# Redesigning a minibinder against a bacterial OmpR/PhoB-type domain

Target sequence: MTKQEIKLLKYFVENEGRVIPRSELLEKIWGLPGHINTRAPDQFIRRLRKTFEPDPAQPKYFLTIRDAGYRFVSDTETS

Starting binder, 89 residues: QSISEEELDEALDELERASPKERRRVLRYVIRFLKAPSPAEVFSQMKKLLKQNPKLARIMYVLAYFFRDEGDPETEAEFEEFRRELEAA

This is the structural model for those sequences.
Amino acid sequence: MTKQEIKLLKYFVENEGRVIPRSELLEKIWGLPGHINTRAPDQFIRRLRKTFEPDPAQPKYFLTIRDAGYRFVSDTETS
Amino acid sequence: QSISEEELDEALDELERASPKERRRVLRYVIRFLKAPSPAEVFSQMKKLLKQNPKLARIMYVLAYFFRDEGDPETEAEFEEFRRELEAA
């Protein structure tokens, strides 16, 4: 786990519930133009899941929103 | 007093070596810290943990310090007090 990965965690928690586009993550966390084609955000999300998810293959906190980006949720109660 | 890059790296290494349950407890604490309207409650929780699991309490402290809003006197006072308890432990 790196300092940059922890910065990503903070950003997700501060923006809980909002779908954050990959372009926004590139700009805010890496300081890169949002159109840059890189897997860096995806790799960091994978690392956060490995660290914090009970089952990284079935994430509860760090969700992929297909064609839109990523969302963090902290509600751990299931109905 | 500021947290060094070395202290952060050590805490993150300890977090990766912690049990899955401990890592999720750290996540829940970070969420509470960032969303708490007042620091007193979240520091009280961390102080209780210090006696039971000092390693985990140190990880939580370092992460909370890294995430803090600088310049809030109440928050800075809580960090200073907790740092002294950590050093005494």

The site on this OmpR/PhoB-type domain-containing protein centres on a hydrophobic patch formed by target I6, L9, V13, F52, Y61, F62 and F72. Target K3, K10, E16, R47 and K50 add charge around it, and the binder meets it with helices 1, 2 and 4. All structures and outcomes here are model predictions, unverified by experiment.

Each round changes binder residues in the parent sequence, the best design so far. Changes come in groups, so their individual effects can only be inferred.

## Round 1

The changes are E16Q, V26A and I31V. In helix 1, E16 contacts target M1 and forms a salt bridge with R47. In helix 2, V26 has no steady contact, and I31 rests on target V13, F72 and S74.

The predicted binding outlook is positive, and this variant becomes the parent sequence. Q16 lies against target K50 and hydrogen-bonds to T51, A26 reaches F52, and V31 keeps its partners. Smaller side chains may let helix 2 settle more snugly.

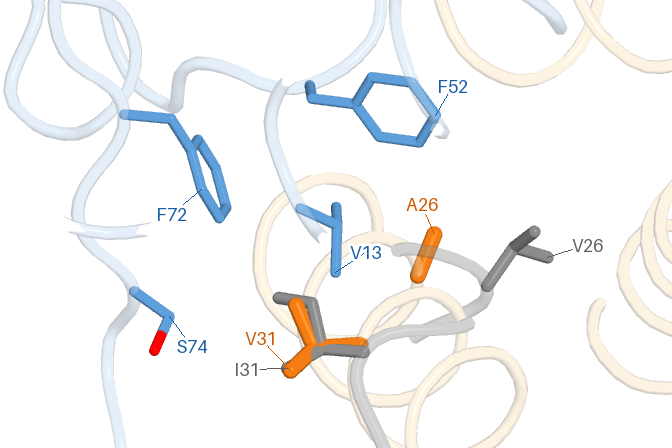
I31V and V26A near target V13, F52 and F72, with old side chains gray, new ones orange and target residues blue. The close-ups each come from a single predicted structure, whose polar contacts are dashed; some don't hold up in repeat predictions, and the text doesn't count them.

## Round 2

L15H, R24K and L63F replace a leucine on target T51 and F52, an arginine paired with D75, and a helix 4 leucine that grazes I6.

Much of the predicted affinity is lost. H15 hydrogen-bonds to the target T51 backbone but leaves F52, and K24 trades D75 for Y61. F63 reaches target I6, L9 and F52, apparently too little compensation for the lost packing and charge pairing.

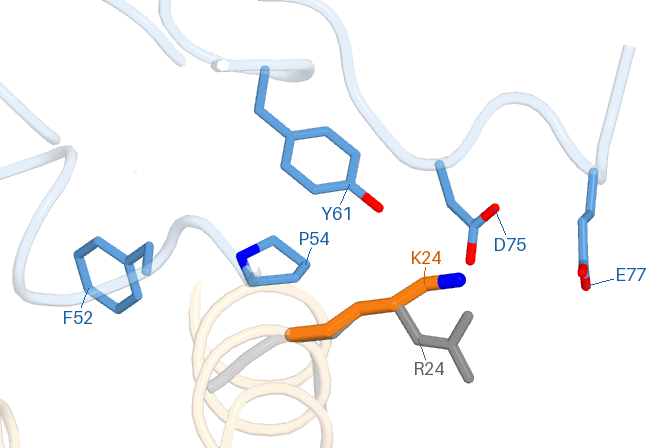
R24K near target Y61 and D75.

## Round 3

Next come L8I, L27A and R28Q. L8 touches target T2 and I6, L27 nestles among F52, Y61, F62 and F72, and R28 brushes D75 and E77.

Per the model, recognition is severely impaired. No reliable binding arrangement emerges, plausibly because alanine leaves the aromatic pocket underfilled.

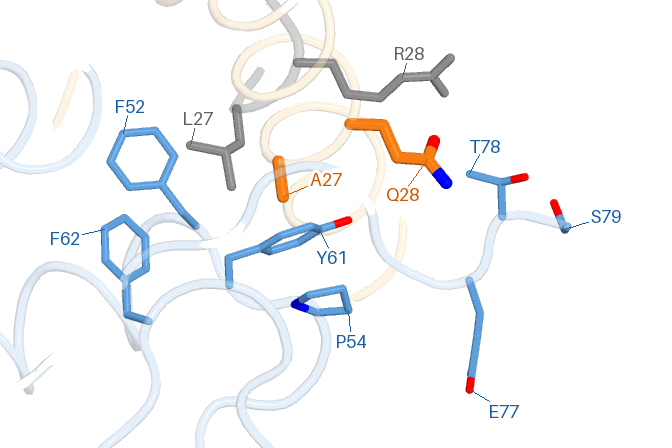
L27A and R28Q near target F52, Y61, F62 and E77.

## Round 4

Q16F, R24F and L27M alter the hydrogen bond donor or acceptor at target T51, the partner of D75, and the leucine in the aromatic pocket.

The variant's predicted binding falls far below that of the parent sequence. Its placement is uncertain, but phenylalanine can sustain neither polar interaction, and methionine lacks leucine's branched shape.

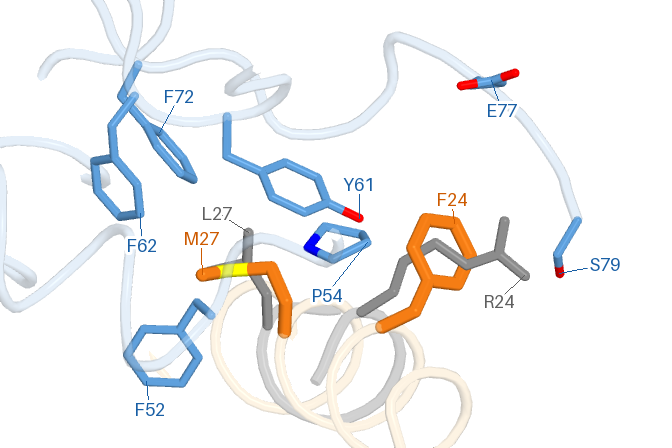
L27M and R24F near target F52, P54, Y61 and F72.

## Round 5

E5I, L15R and Q16R all lie in helix 1. E5 pairs with target K3, L15 covers T51 and F52, and Q16 meets K50 and T51.

These changes are expected to weaken the complex greatly. I5 touches target K3 without a salt bridge, R15 only skims T51, and R16 has no steady partner. Added positive charge probably suits the surroundings of target R47 and K50 poorly.

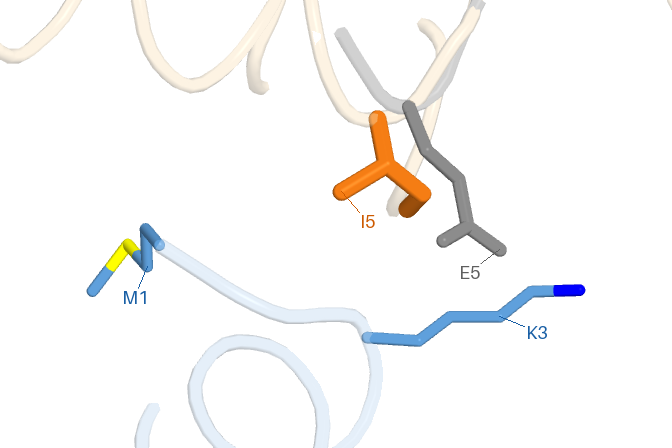
E5I near target M1 and K3.

## Round 6

Q16S, L27Y and L34Q affect the contact with target K50 and T51, the pocket leucine, and a helix 2 leucine on K10 and V13.

The model suggests that recognition is badly hindered, and it cannot place the binder with confidence. Tyrosine may crowd the pocket, while glutamine brings a polar group to a hydrophobic contact.

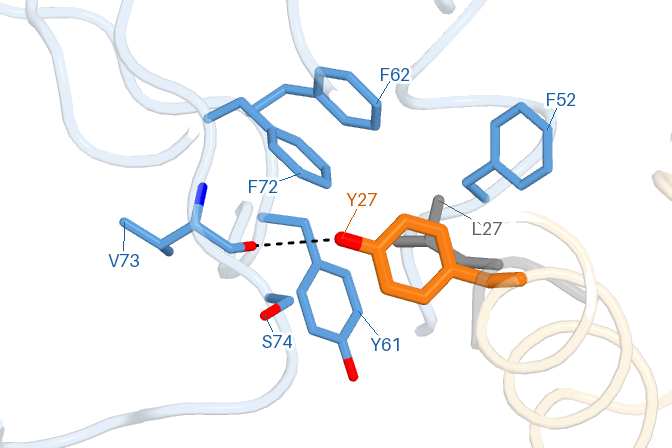
L27Y near target F52, Y61, F62 and F72.

## Round 7

This round combines R23A, L27F and V31I. R23 lies on target T51 and F52 and hydrogen-bonds to the backbone of E53 and P54. L27 fills the pocket, and V31 meets target V13, F72 and S74.

The predicted outlook is strongly negative, with no dependable model of the complex. Removing the backbone hydrogen bonds while enlarging the pocket residue may unseat helix 2.

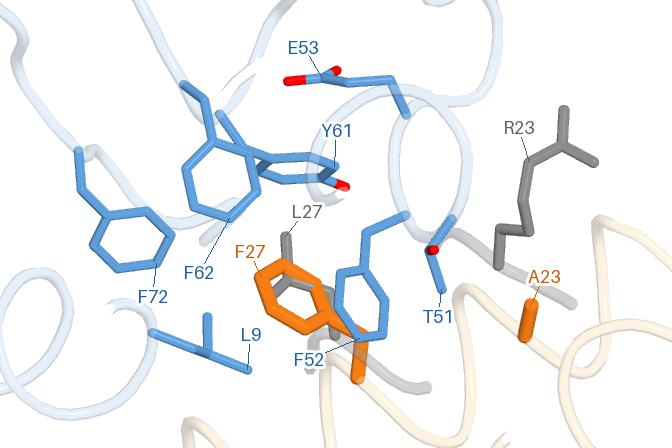
L27F and R23A near target T51, F52, Y61 and F72.

## Round 8

The changes are D9E, V31I and F79L. D9 touches target T2, V31 touches V13, F72 and S74, and F79, in helix 5, has no steady target contact.

Predicted affinity declines. E9 gains target M1 and a salt bridge with R47, I31 keeps the same partners, and L79 stays off the interface. Binder A26 leaves target F52, but the contacts do not clearly explain the result.

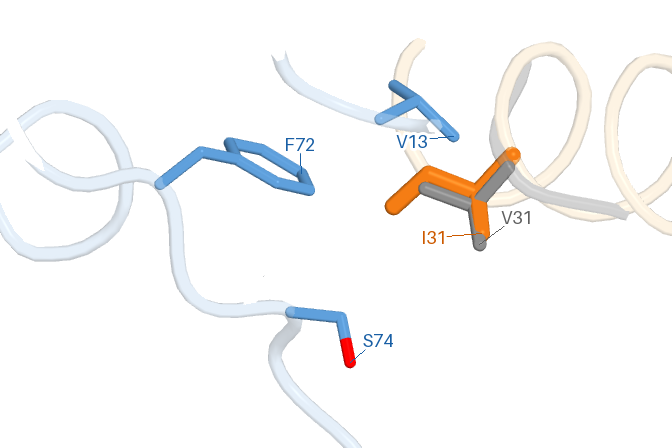
V31I near target V13, F72 and S74.

## Round 9

E10R and S38E change residues without steady target contacts, while Q16A shortens the side chain on target K50 and T51.

Per the model, recognition is probably impaired. R10 and E38 remain uninvolved, and A16 keeps only target K50. Binder D13 gains a salt bridge with target R47 as R24 loses its own with D75. Reduced coverage of T51 may contribute.

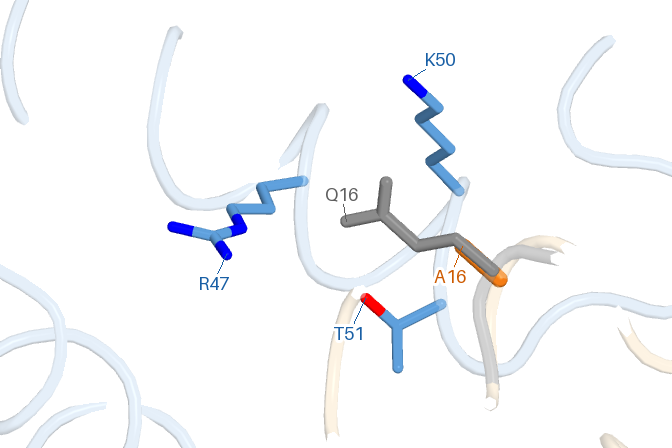
Q16A near target R47, K50 and T51.

## Round 10

R23F, R28K and V30M lie along helix 2. R23 holds the target backbone at E53 and P54, R28 grazes D75 and E77, and V30 sits on L9 and F52.

Modelled binding greatly underperforms the parent sequence. The binder shifts: F23 keeps only target F52, and M30 merely brushes V13. A new salt bridge from K28 to target D75 seemingly cannot replace the lost hydrogen bonds and packing.

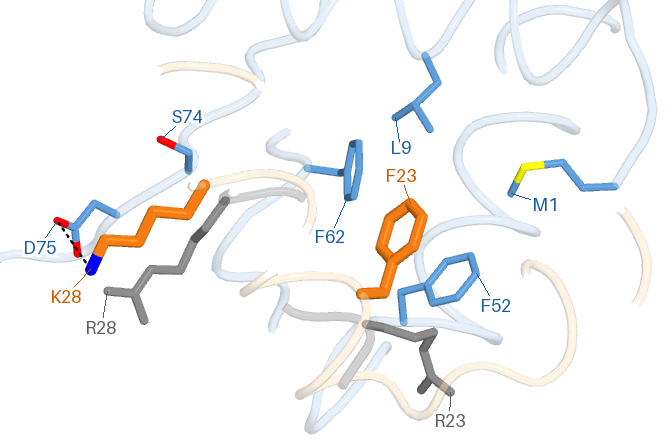
R23F and R28K near target L9, F52 and D75, with the old binder overlaid on the new pose.

## Round 11

L8A, R23K and F66E replace the leucine on target T2 and I6, the arginine on the T51 to P54 stretch, and a helix 4 phenylalanine on K3.

The complex is expected to weaken. K23 retains target T51 and F52 and hydrogen-bonds to the K50 backbone. A8 hardly reaches target T2, E66 lies on I6, and binder E5 loses K3. Thinner hydrophobic cover at this end is a plausible cause.

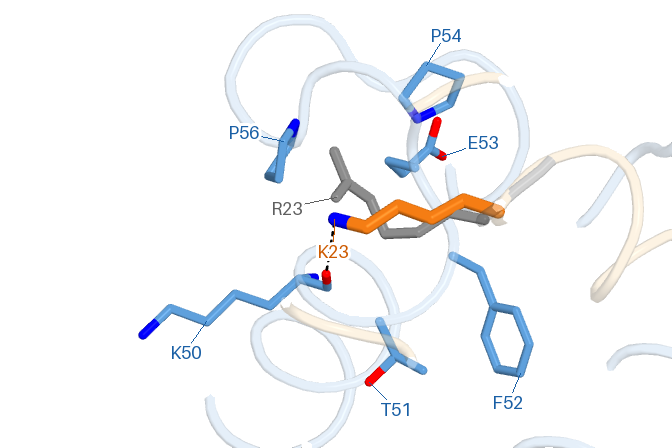
R23K near target K50, T51 and F52.

## Round 12

The changes are L8K, R32G and L34M. L8 contacts target T2 and I6, R32 has no steady partner, and L34 contacts K10 and V13.

The model suggests much poorer recognition. K8 only grazes the like-charged target K3, and M34 swaps K10 for E14. Lost packing at position 8 may matter, and G32, still without contacts, could destabilize helix 2.

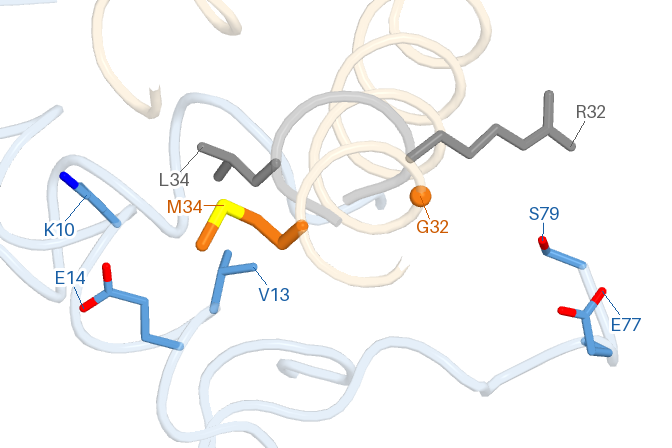
L34M and R32G near target K10, V13 and E14.

## Round 13

P20L, R23S and L27F replace a proline on target P54, the arginine bonded to the neighbouring backbone, and the pocket leucine.

The predicted outlook is sharply negative. L20 and F27 keep their partners, but S23 loses contact, binder L15 leaves target T51, and binder R24 approaches the like-charged target K60. Serine appears too short to anchor the helix, and the larger F27 may also displace it.

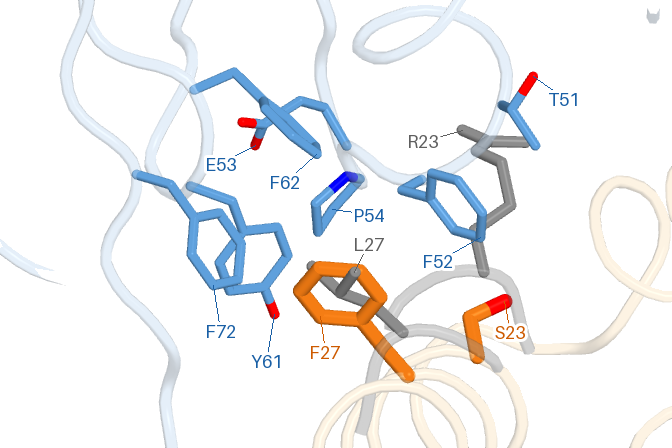
L27F and R23S near target T51, F52, Y61 and F72.

## Round 14

A26D, L34D and F66K alter residues touching, respectively, target F52, K10 and V13, and K3.

A large loss of affinity is predicted, and the binder's position is unresolved. The aspartates would bring charge against hydrophobic surface, and the lysine would face another lysine.

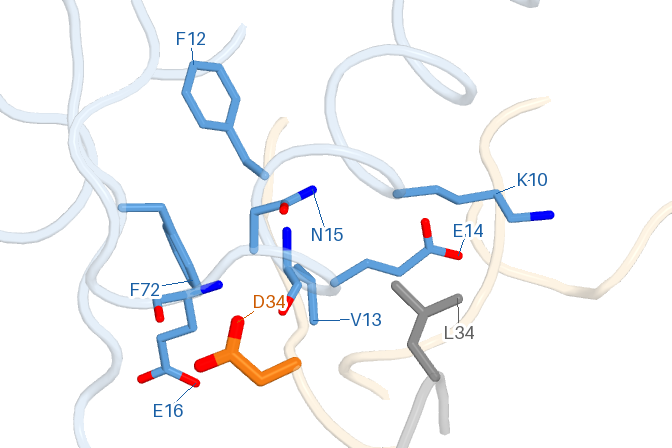
L34D near target K10, V13 and E14, with the variant overlaid on the earlier design's pose.

## Round 15

This round combines S2D, R23K and V31I. S2 is a loop residue without steady contact, R23 engages target T51 through P54, and V31 meets V13, F72 and S74.

Per the model, recognition stays about the same, and the parent sequence is retained. D2 remains free, K23 bonds to the target K50 backbone, and I31 keeps its partners. Binder Q16 loses its hydrogen bond and R24 its salt bridge, suggesting that neither is essential.

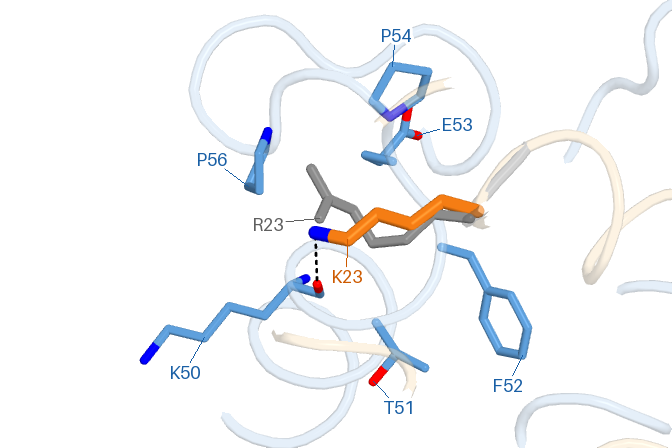
R23K near target K50, T51 and F52.

## Round 16

D9E, Q16M and A26V change the residues on target T2, on K50 and T51, and on F52, respectively.

Predicted binding underperforms the parent sequence. E9 and V26 have no steady contacts, and M16 lies on target M1 and T51. Binder L8, P20 and R23 lose packing gained in round 1, suggesting a partial return to the starting fit.

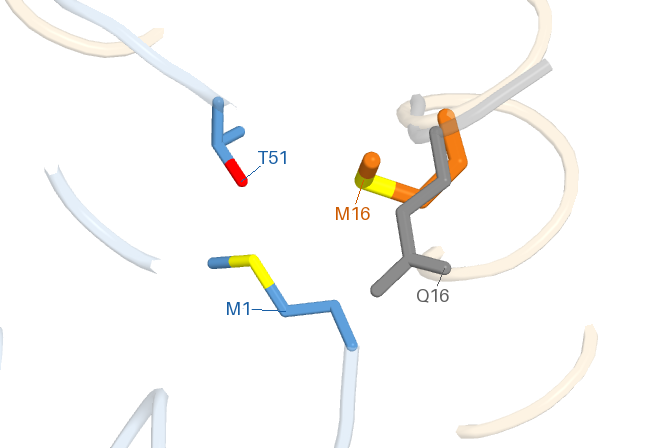
Q16M near target M1 and T51, with the old binder overlaid on the new pose.

## Round 17

E5K, D9E and R23Q replace the salt bridge partner of target K3, the aspartate on T2, and the arginine along T51 to P54.

A weaker complex is expected. Q23 keeps target T51 and F52 and bonds to the T51 backbone, but K5 and E9 disengage. Reversing the charge opposite target K3 probably contributes.

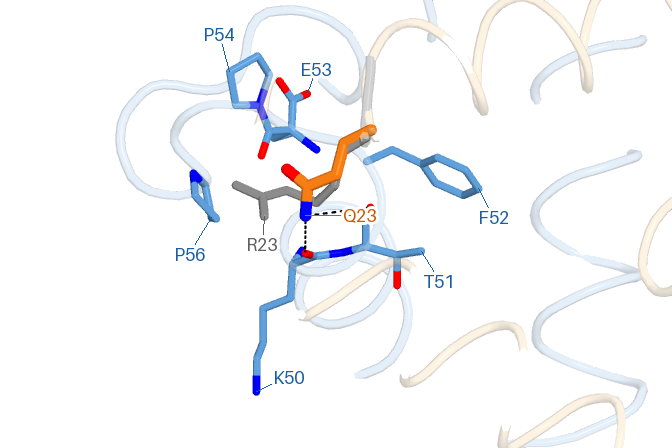
R23Q near target T51, F52 and P54.

## Round 18

The changes are Q16Y, R28A and F66L. Q16 meets target K50 and T51, R28 skims D75 and E77, and F66 rests on K3.

The model suggests that recognition suffers greatly. Y16 keeps only target T51, A28 scarcely reaches D75, and L66 moves to I6. Binder E5 also releases target K3, so looser contact along helix 1 may be responsible.

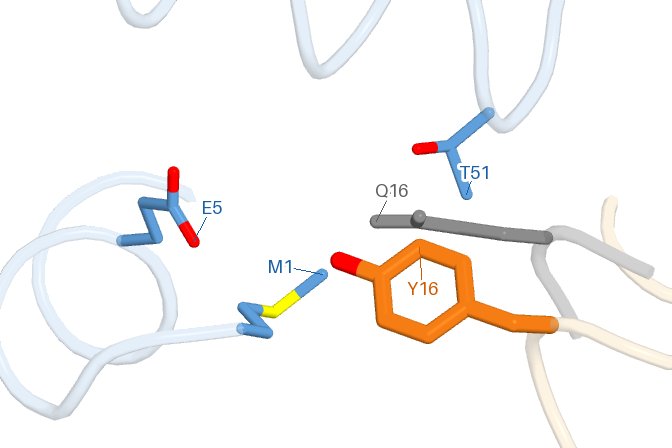
Q16Y near target M1 and T51, with the old binder overlaid on the new pose.

## Round 19

I3P, R23K and L34V change a loop residue without steady contact, the arginine along target T51 to P54, and the leucine on K10 and V13.

The predicted outlook is positive, and the variant becomes the parent sequence. P3 stays off the interface, K23 bonds to the target K50 backbone, and V34 keeps both partners. Binder F67 gains a backbone hydrogen bond to target K10, while Q16 loses its bond to T51 and A26 leaves F52. Compact valine may allow a closer fit, though no change is tested alone.

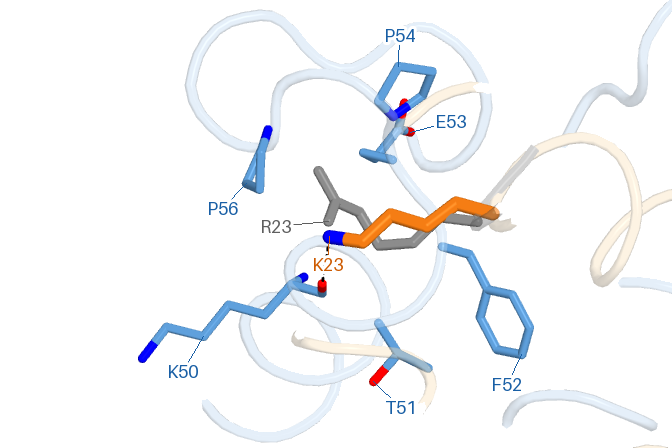
R23K near target K50, T51 and F52.

## What the target wants

The best design comes from round 19 and carries I3P, E16Q, R23K, V26A, I31V and L34V. It improves on the start in predicted binding, with a confidently modelled interface.

Final sequence: QSPSEEELDEALDELQRASPKEKRRALRYVVRFVKAPSPAEVFSQMKKLLKQNPKLARIMYVLAYFFRDEGDPETEAEFEEFRRELEAA

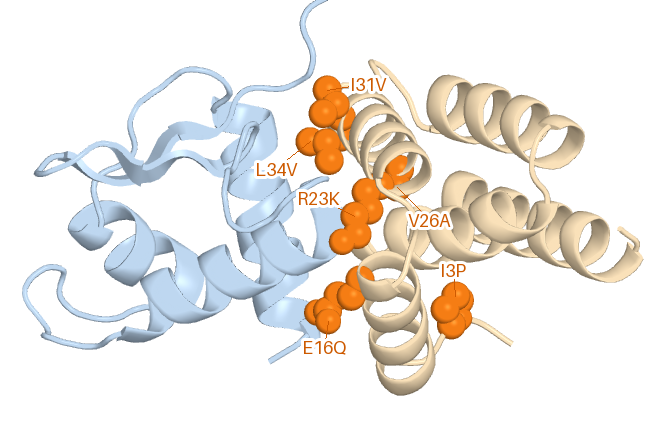
The final complex, with the target pale blue, the binder pale orange and side chains that differ from the start as orange spheres.

The predictions favor a compact hydrophobic face on binder helix 2. L27 occupies the pocket of target F52, Y61, F62 and F72, and every variant replacing it fares far worse, though always alongside other changes. Binder V30, V31 and V34 extend that face over target L9 and V13, with isoleucine apparently tolerable at 31. Binder L15 covers target T51 and F52, while L8, F66 and F67 cover the stretch from target T2 to K10.

At the rim, the predictions favor a long lysine or arginine at binder position 23 that can reach the target backbone, and glutamine at 16. They also favor binder E5 opposite target K3, D9 beside target T2, and K35 opposite target E16. They disfavor resizing L27, placing short or aromatic residues at 16 or 23, adding positive charge near target K3 or K50, and putting polar or charged side chains on the hydrophobic patch.